Scientist: The target is the mRNA interferase MazF from Alphaproteobacteria: MRRCDVVIVALPGDKPRPALVLQSDELLQSASVLVCPFTSGLEFASPHRVVLEPATANGLRSASVLMTEKMQAIRREKCGDVIGHLTASEMAVVEPQLAFVLGLGSTGTS

The starting binder is a nanobody: QVQLVESGGGLVQAGGSLRLSCAASGSISGIKLRGWYRQAPGKQRELVAAIFRSGRIYYADSVKGRFTLSRDNAKNTVYLQMNSLKPEDTAVYYCNVQAGRNYWGQGTQVTVSS

The two are predicted to dock like this:
């Protein structure tokens, strides 16, 4: 499991769902993993979220919304199978939105 | 730098039609999705219609059957044909393109009077 992998997560009170691994690969020995969940309900899209189409590489079964502001740390044992991986082009759309929801403005670049 | 320019908004009576256009001012490579959001006063911006690179089109339930999204790739333009307009469709409509960056237009006002 590495950064940009799509994994199935078991969240309390929720169905298993895909989530994007955001944690730096240099922190992957940690007991917690930082993830960002997807939802398949496109009505939940918003300007700070990212809509992704299903693709063989990313493992999504339907068009999905990355809920960027619901980024959370979960225990590593709550992460199930790796079902895919976001491409560099997909991550290029995602990362500015993650920075936006974290309040990391124009200074985090260089 | 690419800019998105919306046009075609305006005031129309209920039951009428408008056609929104969104043209890109330059080349955008790696487009994943093009579409339209809208934001009514006091509400969150919501996805109205989107066309994916695959050609698959999504419509919000509230507009299915009334709105039609289309594209002209030669002109880097997407269109939203809005028929049978209702006062509930009153909003600022924003063009959106997801690619290596997330691009937004300035918005165009659509007002539907009863």
């Amino acid at each position: 499991m590495r950064r940009c992998d799509v994994v199935i997560v078991a969240l309390p009170g929720d169905k298993p769902r895909p989530a994007l691994v955001l944690q730096s690969d240099e922190l992957l020995q940690s007991a917690s993993v930082l993830v960002c969940p997807f939802t398949s309900g496109l009505e939940f899209a918003s300007p700070h979220r990212v809509v992704l189409e299903p693709a063989t590489a990313n493992g999504l079964r339907s068009a999905s919304v990355l809920m960027t502001e619901k980024m959370q740390a979960i225990r590593r044992e709550k992460c199930g199978d790796v079902i895919g991986h976001l491409t560099a082009s997909e991550m290029a759309v995602v990362e500015p939105q993650l920075a936006f929801v974290l309040g990391l403005g124009s200074t985090g670049t260089s | 730098q690419v800019q998105l320019v919306e046009s075609g908004g305006g005031l129309v009576q209920a039951g009428g039609s408008l056609r929104l256009s969104c043209a890109a001012s330059g080349s955008i490579s790696g487009i994943k999705l093009r579409g339209w959001y809208r934001q009514a006063p006091g509400k969150q911006r919501e996805l109205v219609a989107a066309i994916f690179r695959s050609g698959r089109i999504y419509y919000a339930d509230s507009v299915k059957g009334r709105f039609t999204l289309s594209r002209d790739n030669a002109k880097n333009t997407v269109y939203l044909q809005m028929n049978s307009l209702k006062p509930e469709d009153t909003a600022v409509y924003y063009c959106n393109v997801q690619a290596g960056r997330n691009y937004w237009g300035q918005g165009t006002q659509v007002t539907v009077s009863s």

How does it sit?

Colleague: It has no reliably modelled position on MazF. All structures and outcomes here come from computation, not from experiment. Numbering runs sequentially along each chain rather than following an antibody scheme, and every substitution is in the binder.

Scientist: Is the A99M variant predicted to bind more strongly?

Colleague: No, it is predicted to bind more weakly. Neither alanine nor the longer methionine at this CDR3 position gives a dependable pose, so contacts cannot explain why.

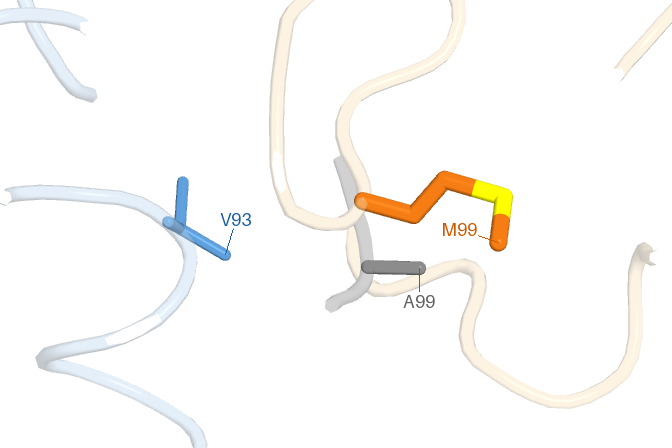
A99M near target V93, with the old side chain gray, the new one orange and target residues blue. Throughout, dashed lines are the polar contacts of just the one model drawn; the text counts only contacts that most of the models share.

Scientist: Should I expect G100Q to change binding?

Colleague: Expect a change for the better, making this the best design so far. The nanobody now has a defined pose, with Q100 in CDR3 grazing target A92 on a helix. Replacing flexible glycine may steady the loop.

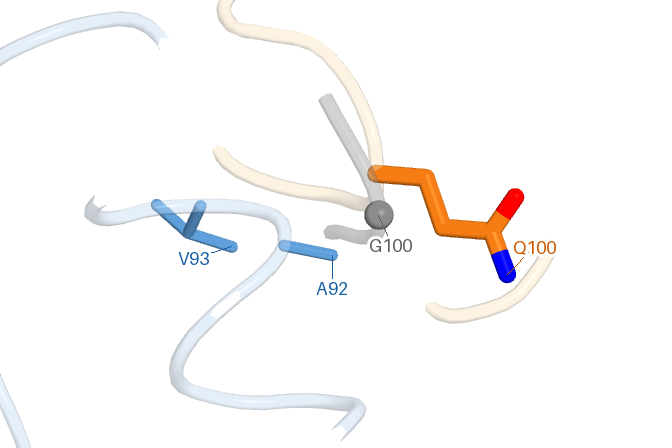
G100Q beside target A92 and V93.

Scientist: Is F52Y a gain or a loss?

Colleague: A large predicted loss. F52 in CDR2 nestles against target L42, V51, E53 and A63, while tyrosine leaves the pose uncertain. This mostly nonpolar patch may have no room for an added hydroxyl.

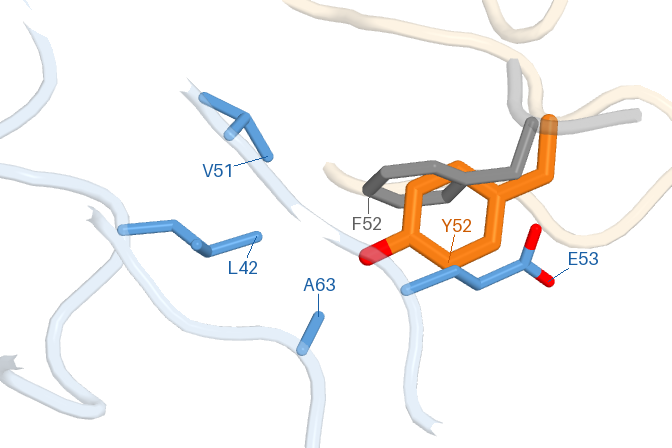
F52Y laid onto the earlier design's pose, with target L42, V51, E53 and A63.

Scientist: Does Q98M help, hurt or do neither?

Colleague: It hurts badly in the prediction. Q98 in CDR3 hydrogen-bonds to the backbone of target V51 and rests against target V93. Methionine lacks the amide for that bond, which may be why no clear pose remains.

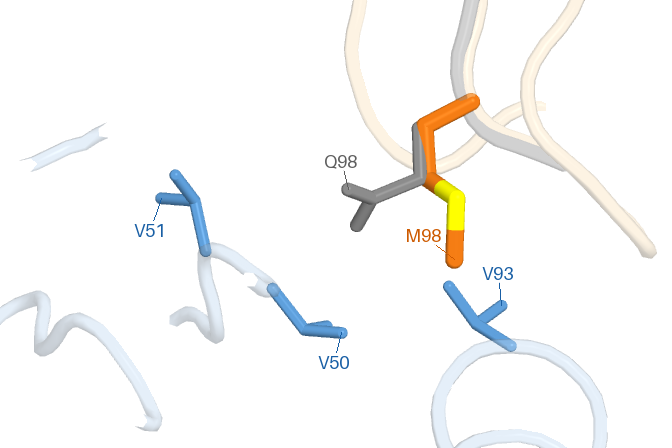
Q98M laid onto the earlier design's pose, with target V50, V51 and V93.

Scientist: Does N102L improve affinity?

Colleague: Yes, predicted affinity improves, and leucine is kept. N102 in CDR3 only brushes target P47 and Q97, whereas leucine packs against target V93 and Q97. A nonpolar side chain seems to suit this helical surface.

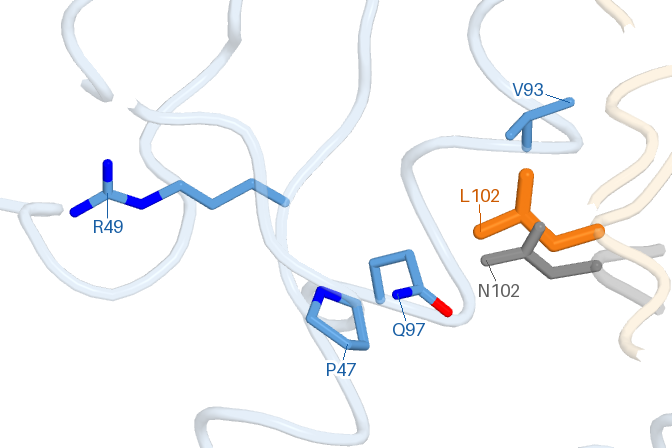
N102L with target P47, R49, V93 and Q97.

Scientist: How would you characterise L102F?

Colleague: Unfavourable: modelled binding suffers. Phenylalanine keeps leucine's partners and adds target V50, and the backbone of binder S54 gains a hydrogen bond to target E53. But binder Q98 loses its packing against target V93, so the ring may be crowding a useful neighbour.

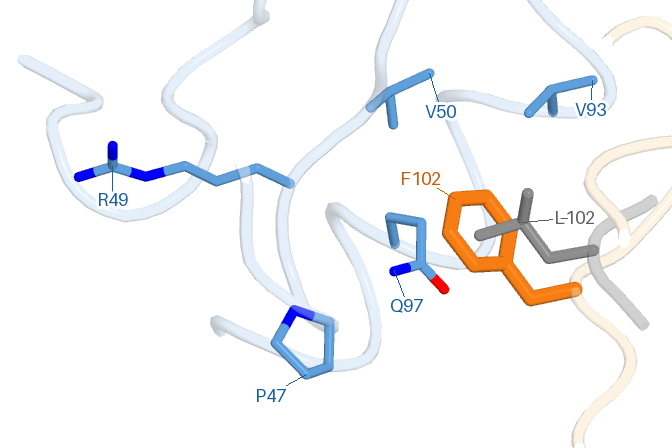
L102F with target P47, R49, V50, V93 and Q97.

Scientist: Is Q98Y predicted to bind more strongly?

Colleague: No, the prediction is far weaker binding. Glutamine's contacts with target V51 and V93 give way to an unresolved pose. Tyrosine can hydrogen-bond, but probably not with the geometry that backbone requires.

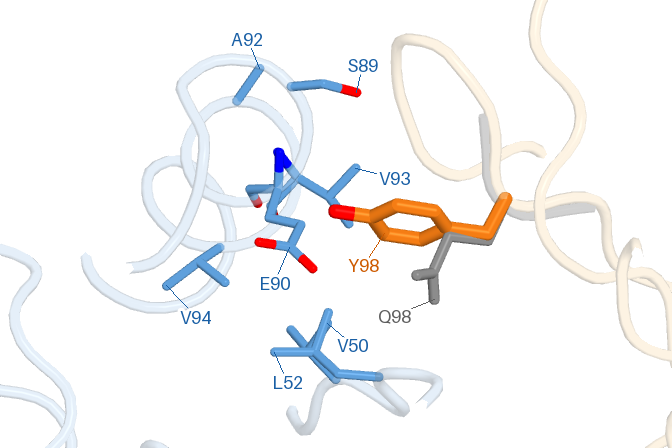
Q98Y laid onto the earlier design's pose, with target residues including V50, L52 and V93.

Scientist: Should I expect Q98L to leave binding intact, or change it?

Colleague: Expect it to become much worse, with no settled pose. Leucine could in principle pack against target V93, but its side chain cannot hydrogen-bond to target V51. That points to glutamine's amide as the important feature.

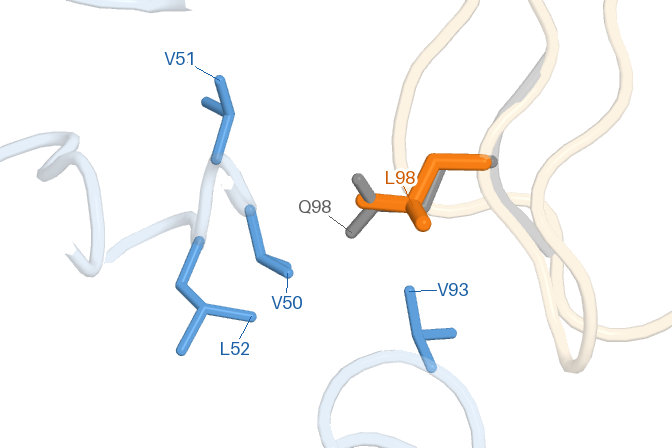
Q98L laid onto the earlier design's pose, with target V50, V51, L52 and V93.

Scientist: Is Y103T a gain or a loss?

Colleague: A large computed loss. Y103 in CDR3 just grazes target S110, and threonine makes no lasting contact. So faint an interaction hardly explains the drop; perhaps the ring supports the loop itself.

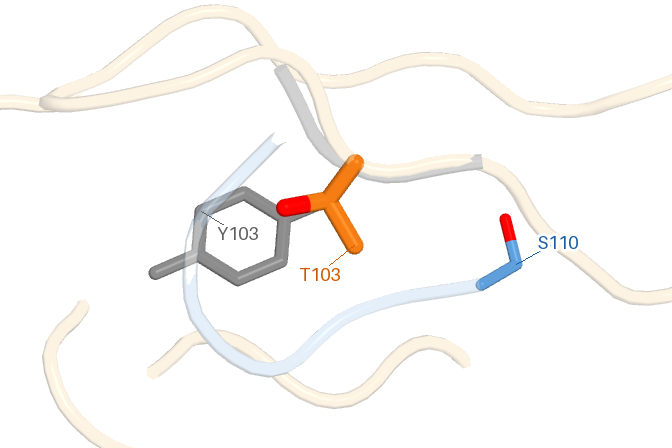
Y103T with target S110.

Scientist: Rate R34M: helps, hurts or neutral?

Colleague: It helps predicted binding and joins G100Q and N102L in the best design so far. Neither side chain at this CDR1 position consistently touches MazF, so any benefit of removing the charge is presumably indirect.

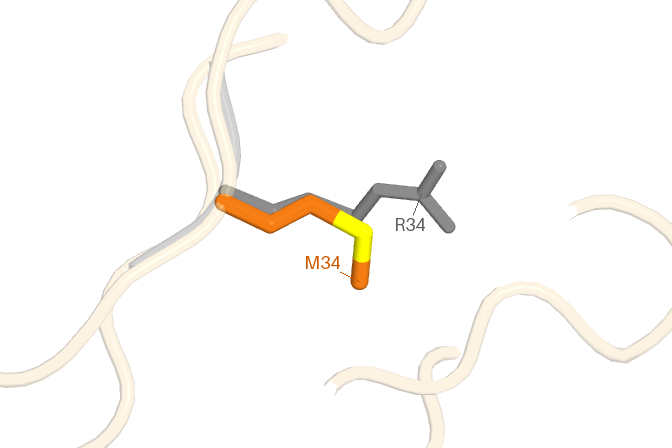
R34M, with no target residue close enough to draw.

Scientist: Does L102E improve affinity?

Colleague: No, predicted affinity drops sharply. Leucine lies against target V93 and Q97, while glutamate leaves the placement in doubt. Burying a charge beside valine is probably costly.

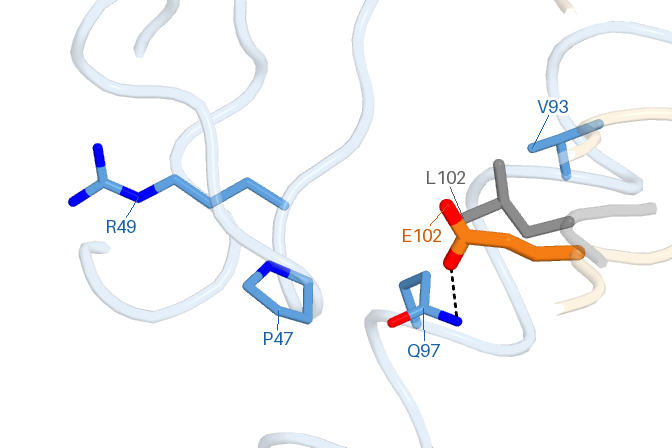
L102E with target P47, R49, V93 and Q97.

Scientist: Characterise the effect of Y58M.

Colleague: Very unfavourable for modelled binding. Both side chains at this CDR2 position meet target L42, but with methionine, binder F52 loses its own contact there. The tyrosine ring may help organise this cluster.

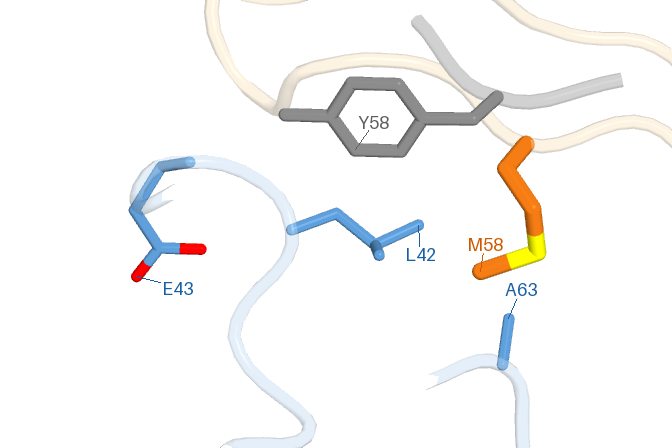
Y58M with target L42, E43 and A63.

Scientist: Is Q100W predicted to bind more strongly?

Colleague: No, it is expected to bind more weakly. Glutamine lightly touches target A92 and V93, whereas tryptophan leans on target S89. A large ring may gain little against that small polar residue.

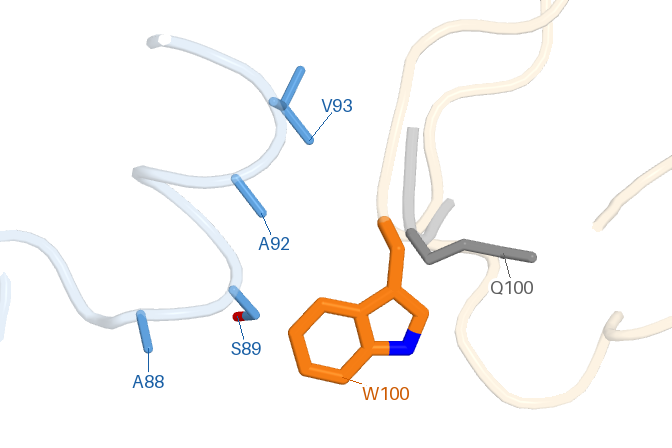
Q100W with target A88, S89, A92 and V93.

Scientist: Should I expect A99I to change binding?

Colleague: Expect a large change for the worse. Alanine just reaches target V93, and isoleucine yields no trustworthy pose. Together with A99M, this suggests the loop needs a small residue here.

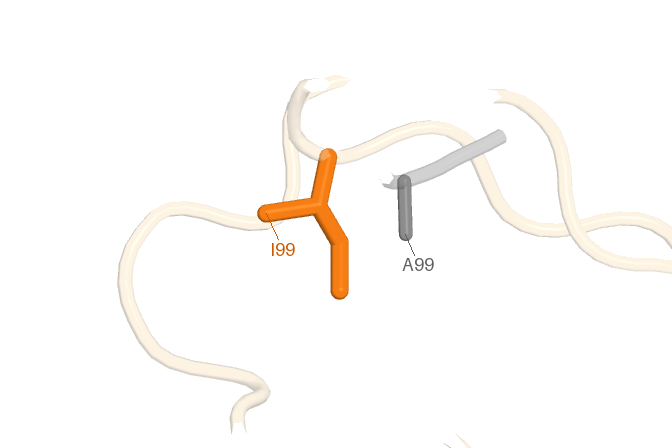
A99I, with no target residue close enough to draw.

Scientist: On the best design so far, is F52Y a gain or a loss?

Colleague: Again a large predicted loss. Phenylalanine's fit against target L42, V51, E53 and A63 gives way to an uncertain pose. N102L and R34M apparently do not make the hydroxyl tolerable.

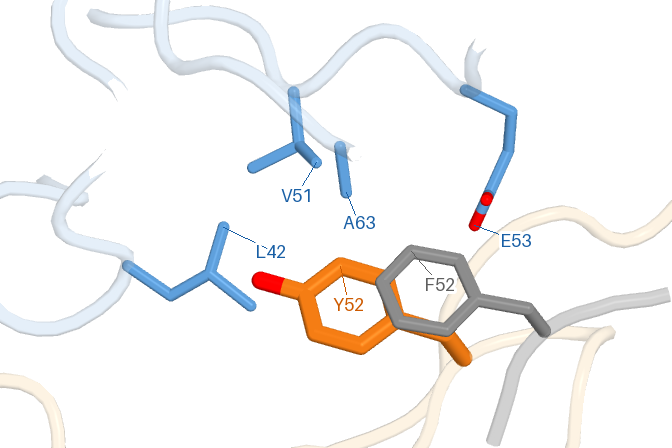
F52Y with target L42, V51, E53 and A63.

Scientist: Does Q100G help, hurt or do neither?

Colleague: It hurts predicted binding, so glutamine stays. Both residues skim target A92 and V93, so contacts do not explain the difference. Greater loop flexibility with glycine would fit both this variant and G100Q.

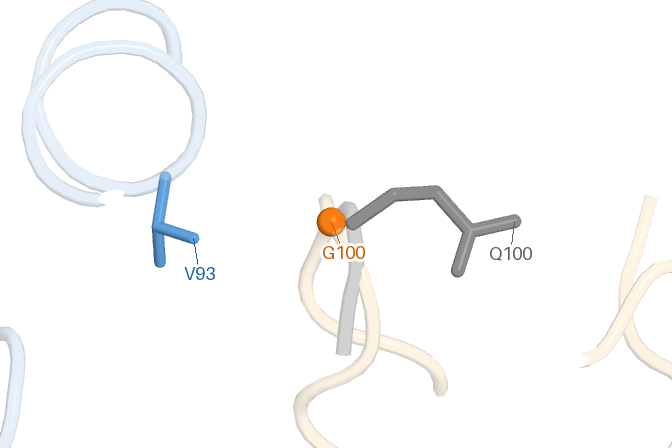
Q100G beside target V93.

Scientist: Does L33I improve affinity?

Colleague: Yes, computed affinity improves, and the substitution is kept. Leucine in CDR1 rests on target V51. Isoleucine also reaches target E53, which gains a hydrogen bond from the backbone of binder R53. Branching nearer the backbone may seat both loops better.

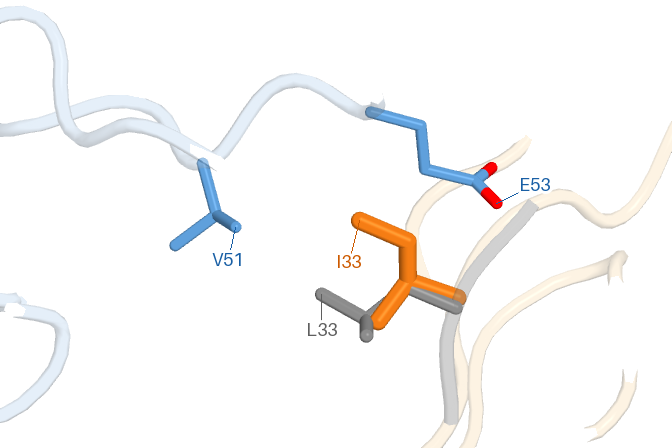
L33I with target V51 and E53.

Scientist: Which design is best overall?

Colleague: The one carrying L33I, R34M, G100Q and N102L, which has a confidently modelled interface and is predicted to bind far better than the start: QVQLVESGGGLVQAGGSLRLSCAASGSISGIKIMGWYRQAPGKQRELVAAIFRSGRIYYADSVKGRFTLSRDNAKNTVYLQMNSLKPEDTAVYYCNVQAQRLYWGQGTQVTVSS

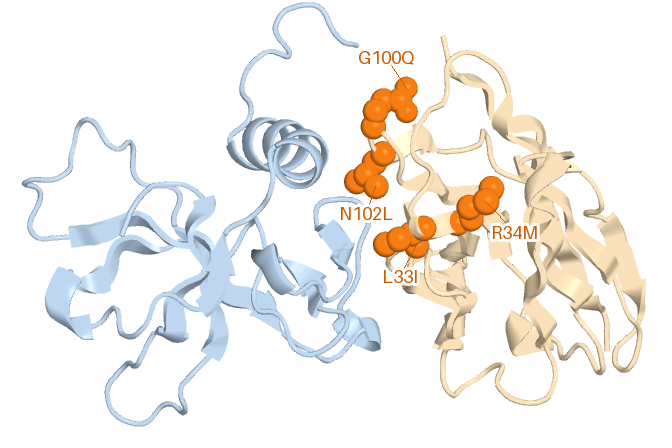
The final complex, with the target pale blue, the binder pale orange and side chains that differ from the start as orange spheres.

Scientist: What does this target want from a binder?

Colleague: Around target V51, the predictions favor glutamine at binder position 98 for the backbone hydrogen bond, with isoleucine at 33 and phenylalanine at 52 for packing. They prefer tyrosine at 58 against target L42, and a medium-sized nonpolar leucine at 102 against target V93 and Q97. Binder M34, A99, Q100 and Y103 are favored despite little or no contact.

The modelled interface also includes positions no variant probes. Binder K32 hydrogen-bonds to target S89. In the framework, Y37 covers target A45 and S46, L47 meets target A45, and R45 and W104 rest against target P47.

The predictions argue against losing the amide at 98, adding a hydroxyl at 52, enlarging 99 or removing the rings at 58 and 103. They also disfavor glycine or tryptophan at 100, and a negative charge or bulky ring at 102.